Side-chain swaps in a nanobody against a LysR family transcriptional regulator

A surface that mixes carboxylates and amides with methionines poses a double problem: a binder has to cover the nonpolar atoms while giving the polar groups partners to replace the water they lose. The site considered here, on a LysR family transcriptional regulator from Pseudomonadota, presented such a mixture across its helices and loops.

Target sequence, possibly a single domain: MTDSKTLRVRVMQGETIAFGPGKADLLQAIAQTGSISGAAREMEMSYRRAWLLVEEMNRCFASPLVATATGGARGGGAAVTELGQEVLARYRRMQKKAAASIAADLRHLQGLMSAVQPEGEDDHA

Starting nanobody: QLQLVESGGGLVQAGGSMRLSCAASRNIAFFETGWHRQAPGKQRELVAKIYLGSTSYADSVKGRFTISRDNTKNTVYLQMNSLKVEDTAVYYCAAYGKFSGNEYWGQGTQVTVSS

This is the structural model for those sequences.
């Protein structure tokens, strides 16, 4: 049995990953927690990394995907914008459609792959 | 930092069903979580995993086992149906932080399937 690390879809803008699996997960976590720091904590991601990913995705799109507030009625926080919600929804749909469309080929390739990772060990950060 | 405690194991006759539970000490919504098992004299193997609704299963358990997660209870489940003697093993709950690289493991729960 092989560990199925199947398909990662990345939308590129030049050399930058404008949107991909990490940014999609972060956006979803911000929607659920209401803050960048909360999202980072839930994902075991450093706050600085989370902030840099938000900054990068906001630069890559016509308007921000994440809106931040400092010192509002409830203190600081973050919200996913209407554009952010649309980008996330479309990305999840793209990911599902891509996986479905290539499922047979991917399963075939996985059968040709080495069994060097029979345990669920993963040393990527 | 993250503690995982398995429950639900025991003795069951072949063809029977059993549900394992794994309670996490904190929110695991953004952890890849799952079950591994180790039969006597064998290497530990992945049984099933779940991340953000996406699931994956070992070929040997497809159609018989179902992984699910209740994020409000911080609990991961493994429903095991049509059990075979070959499913006899210690079952371990595991959680993986994709952005930290940290792995967390429970102590395991014994599942014994008798013929």

All structures and binding outcomes were computed predictions, and none was measured experimentally. Residues were numbered sequentially along each chain, not by an antibody scheme. Every mutant combined several swaps in the binder and was compared with the best design so far.

The first mutant carried Ala29Gln/Tyr51His/Leu52Asn/Phe99Trp, and predicted affinity rose. In CDR1, Gln29 hydrogen-bonded to target Gln32, where alanine had lacked a steady partner. In CDR3, Trp99 kept the phenylalanine's contacts with target Gly22, Met43 and Met45 and also reached Arg49 and Leu53. In CDR2, His51 lost the tyrosine's hydrogen bond to target Asp25, and position 52 remained peripheral. The larger ring and new amide plausibly outweighed that loss, although the pose also shifted. All four swaps were carried forward.

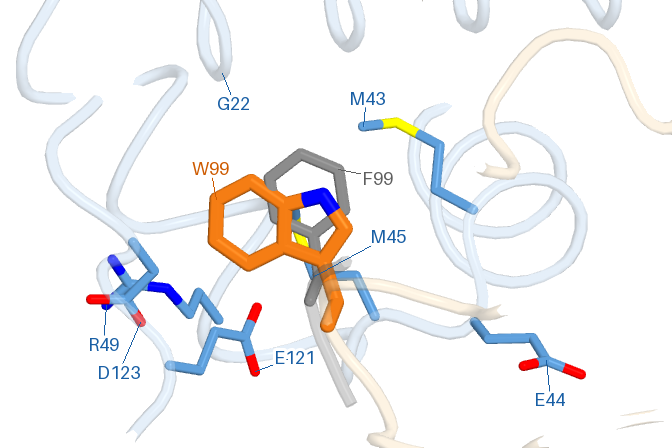
Phe99Trp near target Gly22, Met43, Met45 and Arg49, with the old side chain gray, the new one orange and target residues blue. These views use one predicted model apiece and draw its polar contacts as dashes; the description keeps to bonds found in a majority of the models.

With Phe30His/Ser100Arg/Asn102Ser/Tyr104Ser, predicted affinity fell sharply, and the nanobody could not be placed reliably. Binder Phe30 had lain against target Asp25, Gln28, Ala29, Glu42 and Met43, while binder Ser100 and Tyr104 had hydrogen-bonded to target Glu44, which Asn102 only grazed. A more polar ring in CDR1 and reshaped donors in CDR3 may have disrupted both patches.

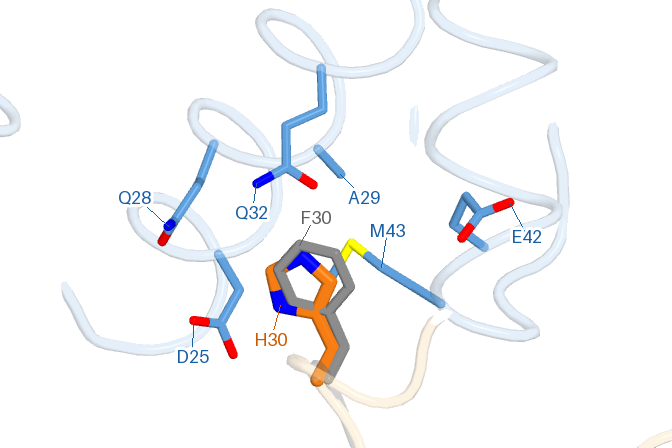
Phe30His laid onto the earlier pose, among target Asp25, Gln28, Ala29 and Met43.

Phe31His/Glu32Arg/Ala94Tyr/Ser100Tyr was predicted to be strongly deleterious and gave no dependable pose. Beforehand, binder Phe31 and Ser100 had contacted target Glu44, and binder Ala94 had touched target Met1. Arginine might have relieved the repulsion between binder Glu32 and target Asp3, but tyrosines in place of two small residues could have crowded the interface.

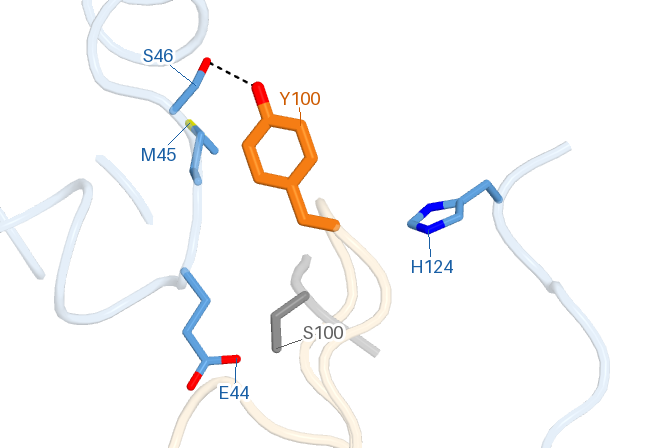
Ser100Tyr beside target Glu44, Met45, Ser46 and His124.

The Gln29Val/Glu32Phe/Trp99Val mutant was expected to be a much weaker binder. Its binding geometry was uncertain, so only the old contacts offered clues. Valine could not reproduce the side-chain hydrogen bond from Gln29 to target Gln32, and at position 99 it was probably too short to span the surface that tryptophan had covered.

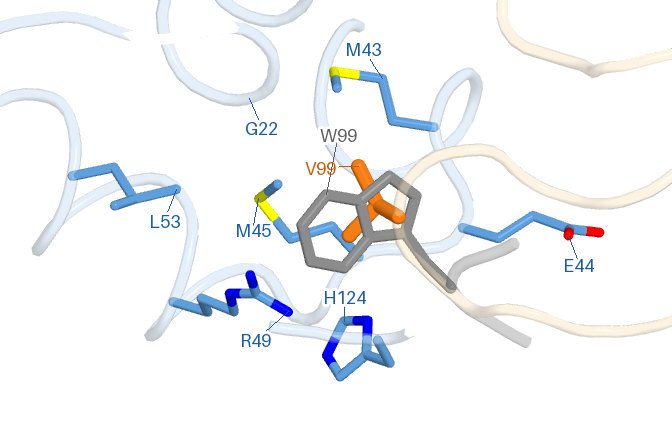
Trp99Val with target Gly22, Met43, Met45, Arg49 and Leu53.

Arg26Ser/Asn52Leu/Tyr104Phe gave far lower predicted affinity, with no well-defined complex. In CDR1, Arg26 had formed a salt bridge with target Glu44 and hydrogen bonds to the backbone of target Arg41 and Glu42. Serine lacked that charge and reach, and Phe104 lacked the tyrosine hydroxyl, so the target's Glu44 carboxylate was probably left short of partners.

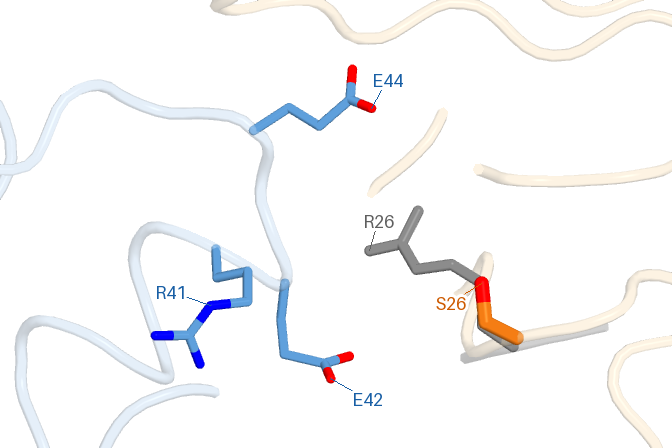
Arg26Ser next to target Arg41, Glu42 and Glu44.

For Trp99Ile/Asn102Lys/Tyr104Asn, predicted affinity fell steeply, and no trustworthy pose emerged. Two CDR3 rings were gone, one from the target's methionine patch and one from against target Glu44. A lysine near that glutamate might have been attractive, but any such benefit apparently did not make up for the other swaps.

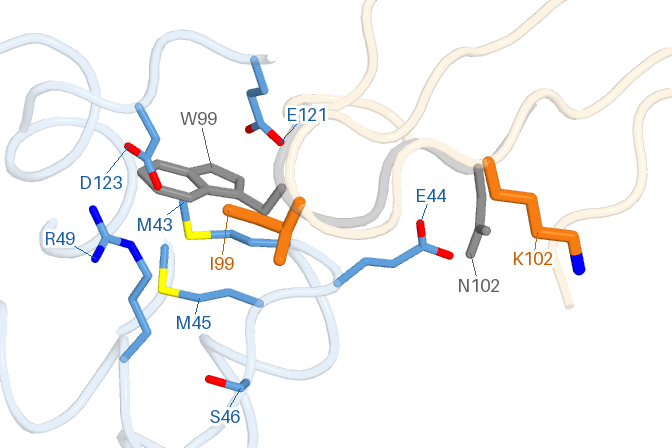
Trp99Ile/Asn102Lys laid onto the earlier pose, near target Met43, Glu44, Met45 and Arg49.

Phe30Leu/Gly97Lys/Lys98Arg was predicted to be very harmful, and its placement was unresolved. Binder Gly97 and Lys98 had only brushed target Glu44 and Asp122, respectively, whereas Phe30 had been extensively packed. Loss of that flat ring was one possible cause, and a change in CDR3 shape on replacing glycine was another.

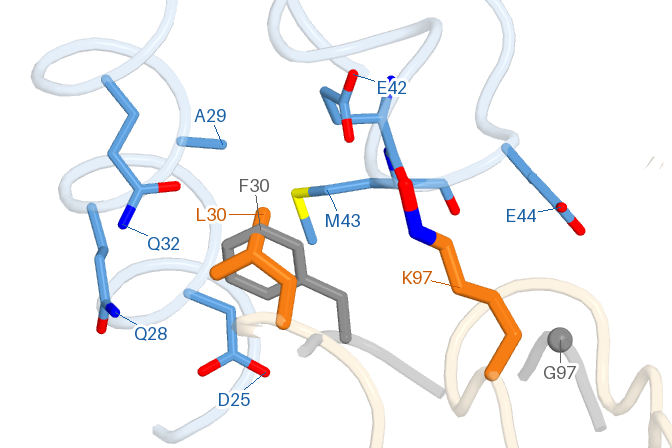
Phe30Leu/Gly97Lys with target Asp25, Gln28, Ala29, Met43 and Glu44.

Predicted affinity was far lower for Arg26Tyr/Asn27Gly/Ala94Lys, which also lacked a credible pose. The swaps removed the arginine that had paired with target Glu44 and the amide that had hydrogen-bonded to target Glu42, and put a long charged chain where alanine had met target Met1. Any of these could have contributed. The first mutant remained the best design so far.

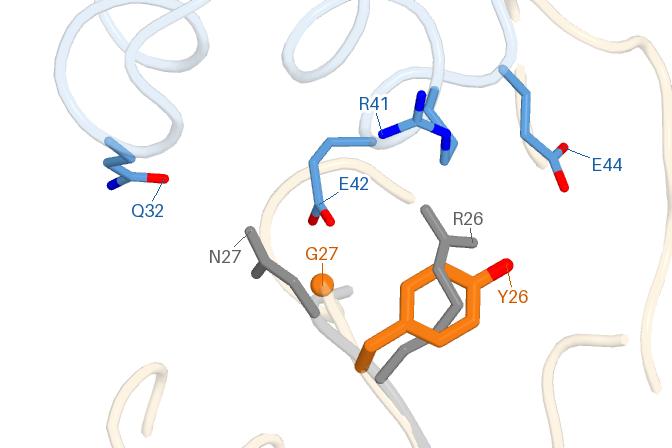
Arg26Tyr/Asn27Gly laid onto the earlier pose, beside target Arg41, Glu42 and Glu44.

Gln29Arg/Asn52Leu/Ser54Asp/Lys98Arg was expected to be a weaker binder. Its new contacts looked attractive: binder Arg29 and Arg98 formed salt bridges with target Glu42 and Asp25, and binder Leu52 and Asp54 rested against target Gln28 and Met1, respectively. However, the pose shifted, position 29 lost its hydrogen bond to target Gln32, and binder Arg26 and Asn27 lost theirs to the target's Arg41–Glu42 segment. The new ion pairs seemingly did not repay those losses.

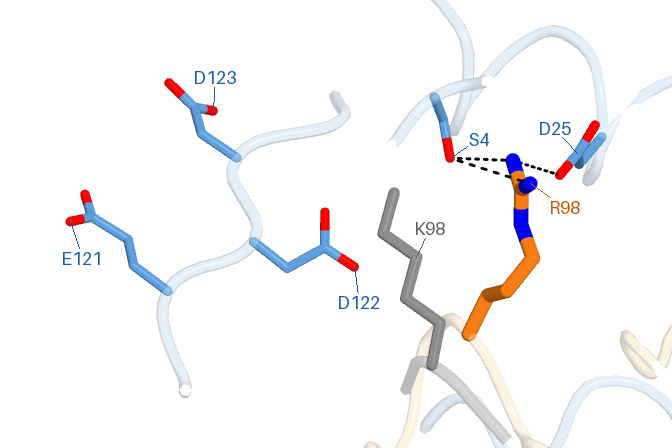
Lys98Arg near target Ser4, Asp25 and Asp122.

Phe31Leu/Glu32Asp/Tyr57Ile was predicted to be beneficial. Leu31 packed against target Glu44 as phenylalanine had, and the shorter Asp32 no longer sat close to target Asp3, which may have eased repulsion. Position 57 had no steady contact before or after. In the shifted pose, binder His51 gained a hydrogen bond to target Asp25, while binder Arg26, Phe30 and Trp99 each gave up some contact. This became the best design so far.

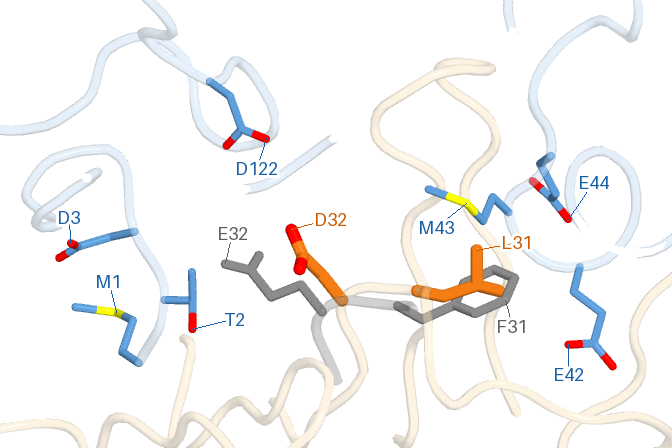
Phe31Leu/Glu32Asp with target Asp3, Glu42, Met43 and Glu44.

Adding Gly53Asp/Ser54Asp/Tyr104His raised predicted affinity. His104 preserved both the hydrogen bond and the packing against target Glu44, consistent with a need for a ring bearing a donor. In CDR2, Asp54 came to lie against target Lys5, and Asp53 had no steady partner. Negative charge near that lysine may have helped, although hydrogen bonds to target Glu42 and Asp25 were lost elsewhere. All three swaps were kept.

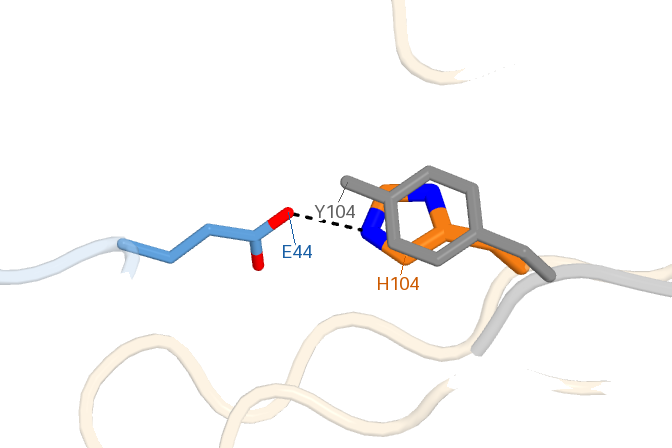
Tyr104His beside target Glu44.

Predicted affinity fell with Asn52Ser/Asp54Leu/Ser56Tyr/Trp99Tyr. Tyr99 retained target Met45 and Arg49 and picked up Met43, but did not reach Leu53 or His124 as tryptophan had. Ser52 hydrogen-bonded to target Asp25 instead of Gln28, Leu54 traded target Lys5 for Gln95, and Tyr56 lost the serine's contact with target Asp3. The smaller ring, the rearranged CDR2 contacts or both could have been responsible.

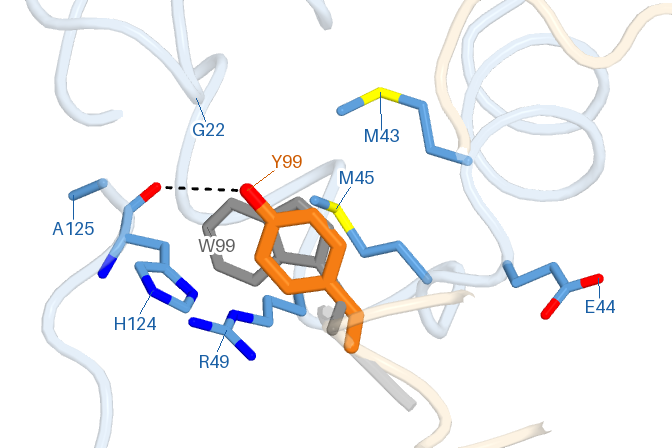
Trp99Tyr among target Met43, Met45, Arg49 and His124.

The mutant Phe30Met/Ile57Leu/Ala58Thr/Tyr96Ile was predicted to be deleterious. Met30 covered much of the phenylalanine's site but no longer touched target Gln32, and binder Asp54 lost contact with target Lys5. The other swapped positions had little or no contact in either design. A flexible thioether may have fitted the helix face less well than a rigid ring, though indirect effects could not be excluded.

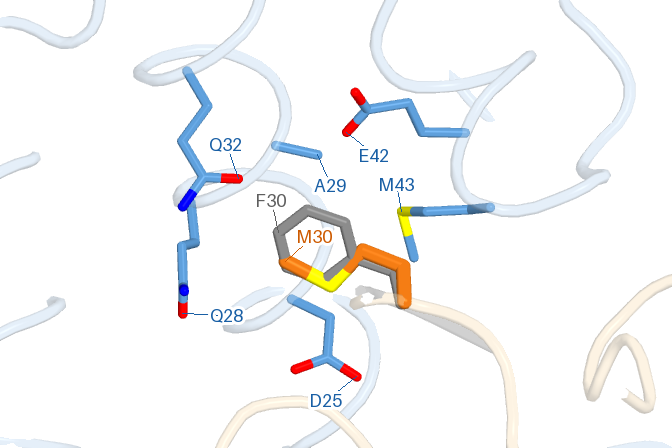
Phe30Met with target Asp25, Gln28, Ala29, Gln32 and Met43.

Ile57Tyr/Tyr96Phe/Gly97Ala/His104Tyr was predicted to be roughly neutral. Tyr104 engaged target Glu44 much as histidine had, suggesting that either ring served. Binder Ala97 and Asn102 added packing and a hydrogen bond, respectively, at the same glutamate, while binder Leu31 lost contact with it and Phe30 with target Gln32. Tyr57 and Phe96 had no steady partners. These swaps were not retained.

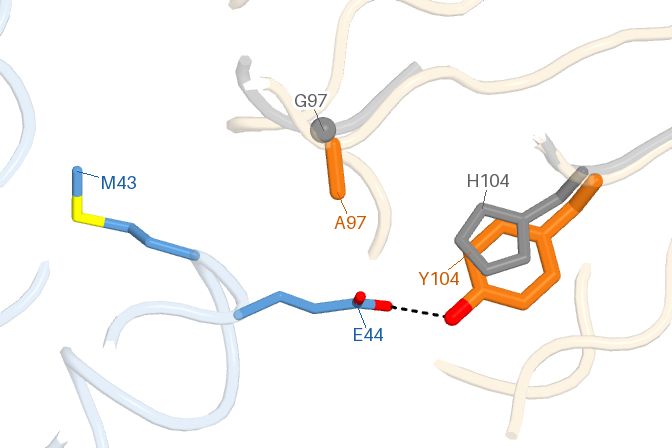
His104Tyr/Gly97Ala near target Met43 and Glu44.

With Phe30Tyr/Asp32Thr/Ala58Leu/Ser100Asp, predicted affinity was much lower. Tyr30 kept most of the ring's packing and added hydrogen bonds to target Gln32 and the backbone of target Ala29, and Leu58 settled against target Met1. However, Thr32 gave up the salt bridge that Asp32 by then made with target Lys5, and Asp100 replaced a hydrogen bond to target Glu44 with a like charge. These electrostatic changes seemed the likelier cause.

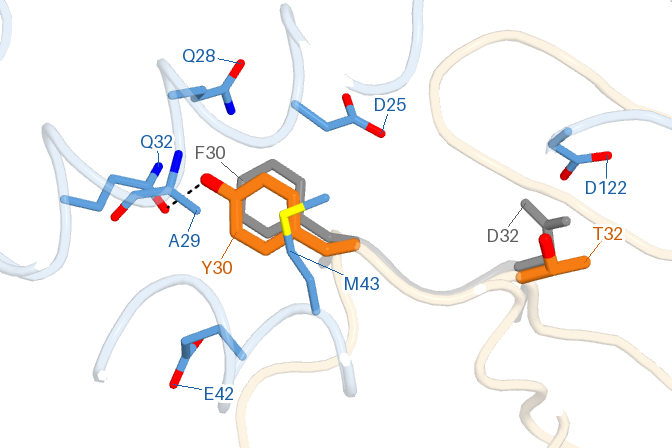
Phe30Tyr/Asp32Thr with target Asp25, Gln28, Ala29, Gln32 and Met43.

Gln29Tyr/Ile57Tyr/Trp99Glu was expected to be a far weaker binder. Glu99 formed a salt bridge with target Arg49 and still touched Met45, but lost target Leu53 and His124. Tyr29 hydrogen-bonded to target Gln28 instead of Gln32, and position 57 stayed marginal. The pose shifted, bringing binder Lys49 against the like-charged target Lys5. An ion pair was probably a poor substitute for the broad indole surface.

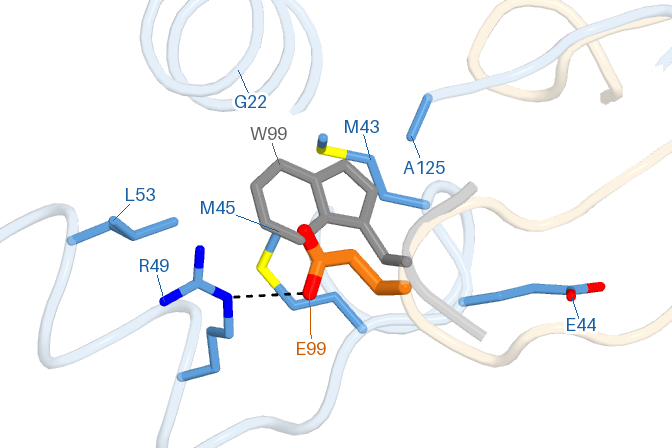
Trp99Glu among target Met43, Met45, Arg49 and Leu53.

The best design overall carried Ala29Gln/Phe31Leu/Glu32Asp/Tyr51His/Leu52Asn/Gly53Asp/Ser54Asp/Tyr57Ile/Phe99Trp/Tyr104His. Its predicted affinity was far higher than that of the starting nanobody, and its interface was modelled with confidence.

Final sequence: QLQLVESGGGLVQAGGSMRLSCAASRNIQFLDTGWHRQAPGKQRELVAKIHNDDTSIADSVKGRFTISRDNTKNTVYLQMNSLKVEDTAVYYCAAYGKWSGNEHWGQGTQVTVSS

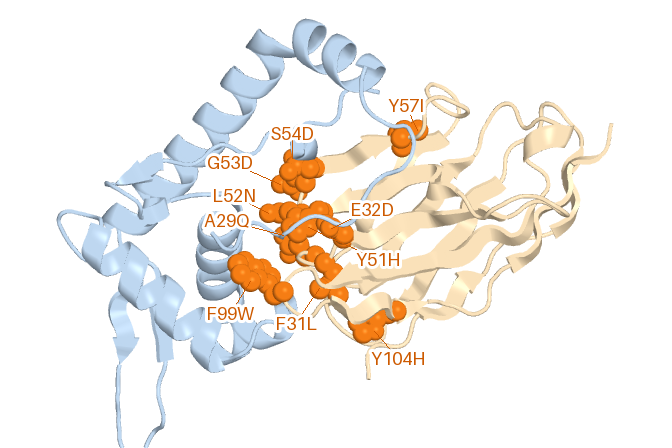
The whole final complex, with the target pale blue, the binder pale orange and side chains that differ from the start as orange spheres.

Because swaps always came in groups, the preferences at single positions remained inferences. The predictions favored two aromatic anchors on the binder: Phe30 against target Asp25, Gln28, Ala29, Gln32 and Met43, and Trp99 across target Met45, Arg49, Leu53 and His124. They also favored enclosing target Glu44 with a cation at binder position 26, a small hydroxyl at 100, histidine or tyrosine at 104 and a nonpolar side chain at 31. Polar binder residues completed the interface, with Gln29 and Asn52 hydrogen-bonding to target Gln32 and Gln28, His51 bridging target Lys5 and Asp25, and aspartates at 32 and 54 meeting target Lys5. The predictions disfavored mutants that shrank either anchor, removed Arg26 or the donor-bearing ring at 104, or put bulk or charge at 100, and they did not reward new salt bridges gained at the expense of existing packing and hydrogen bonds.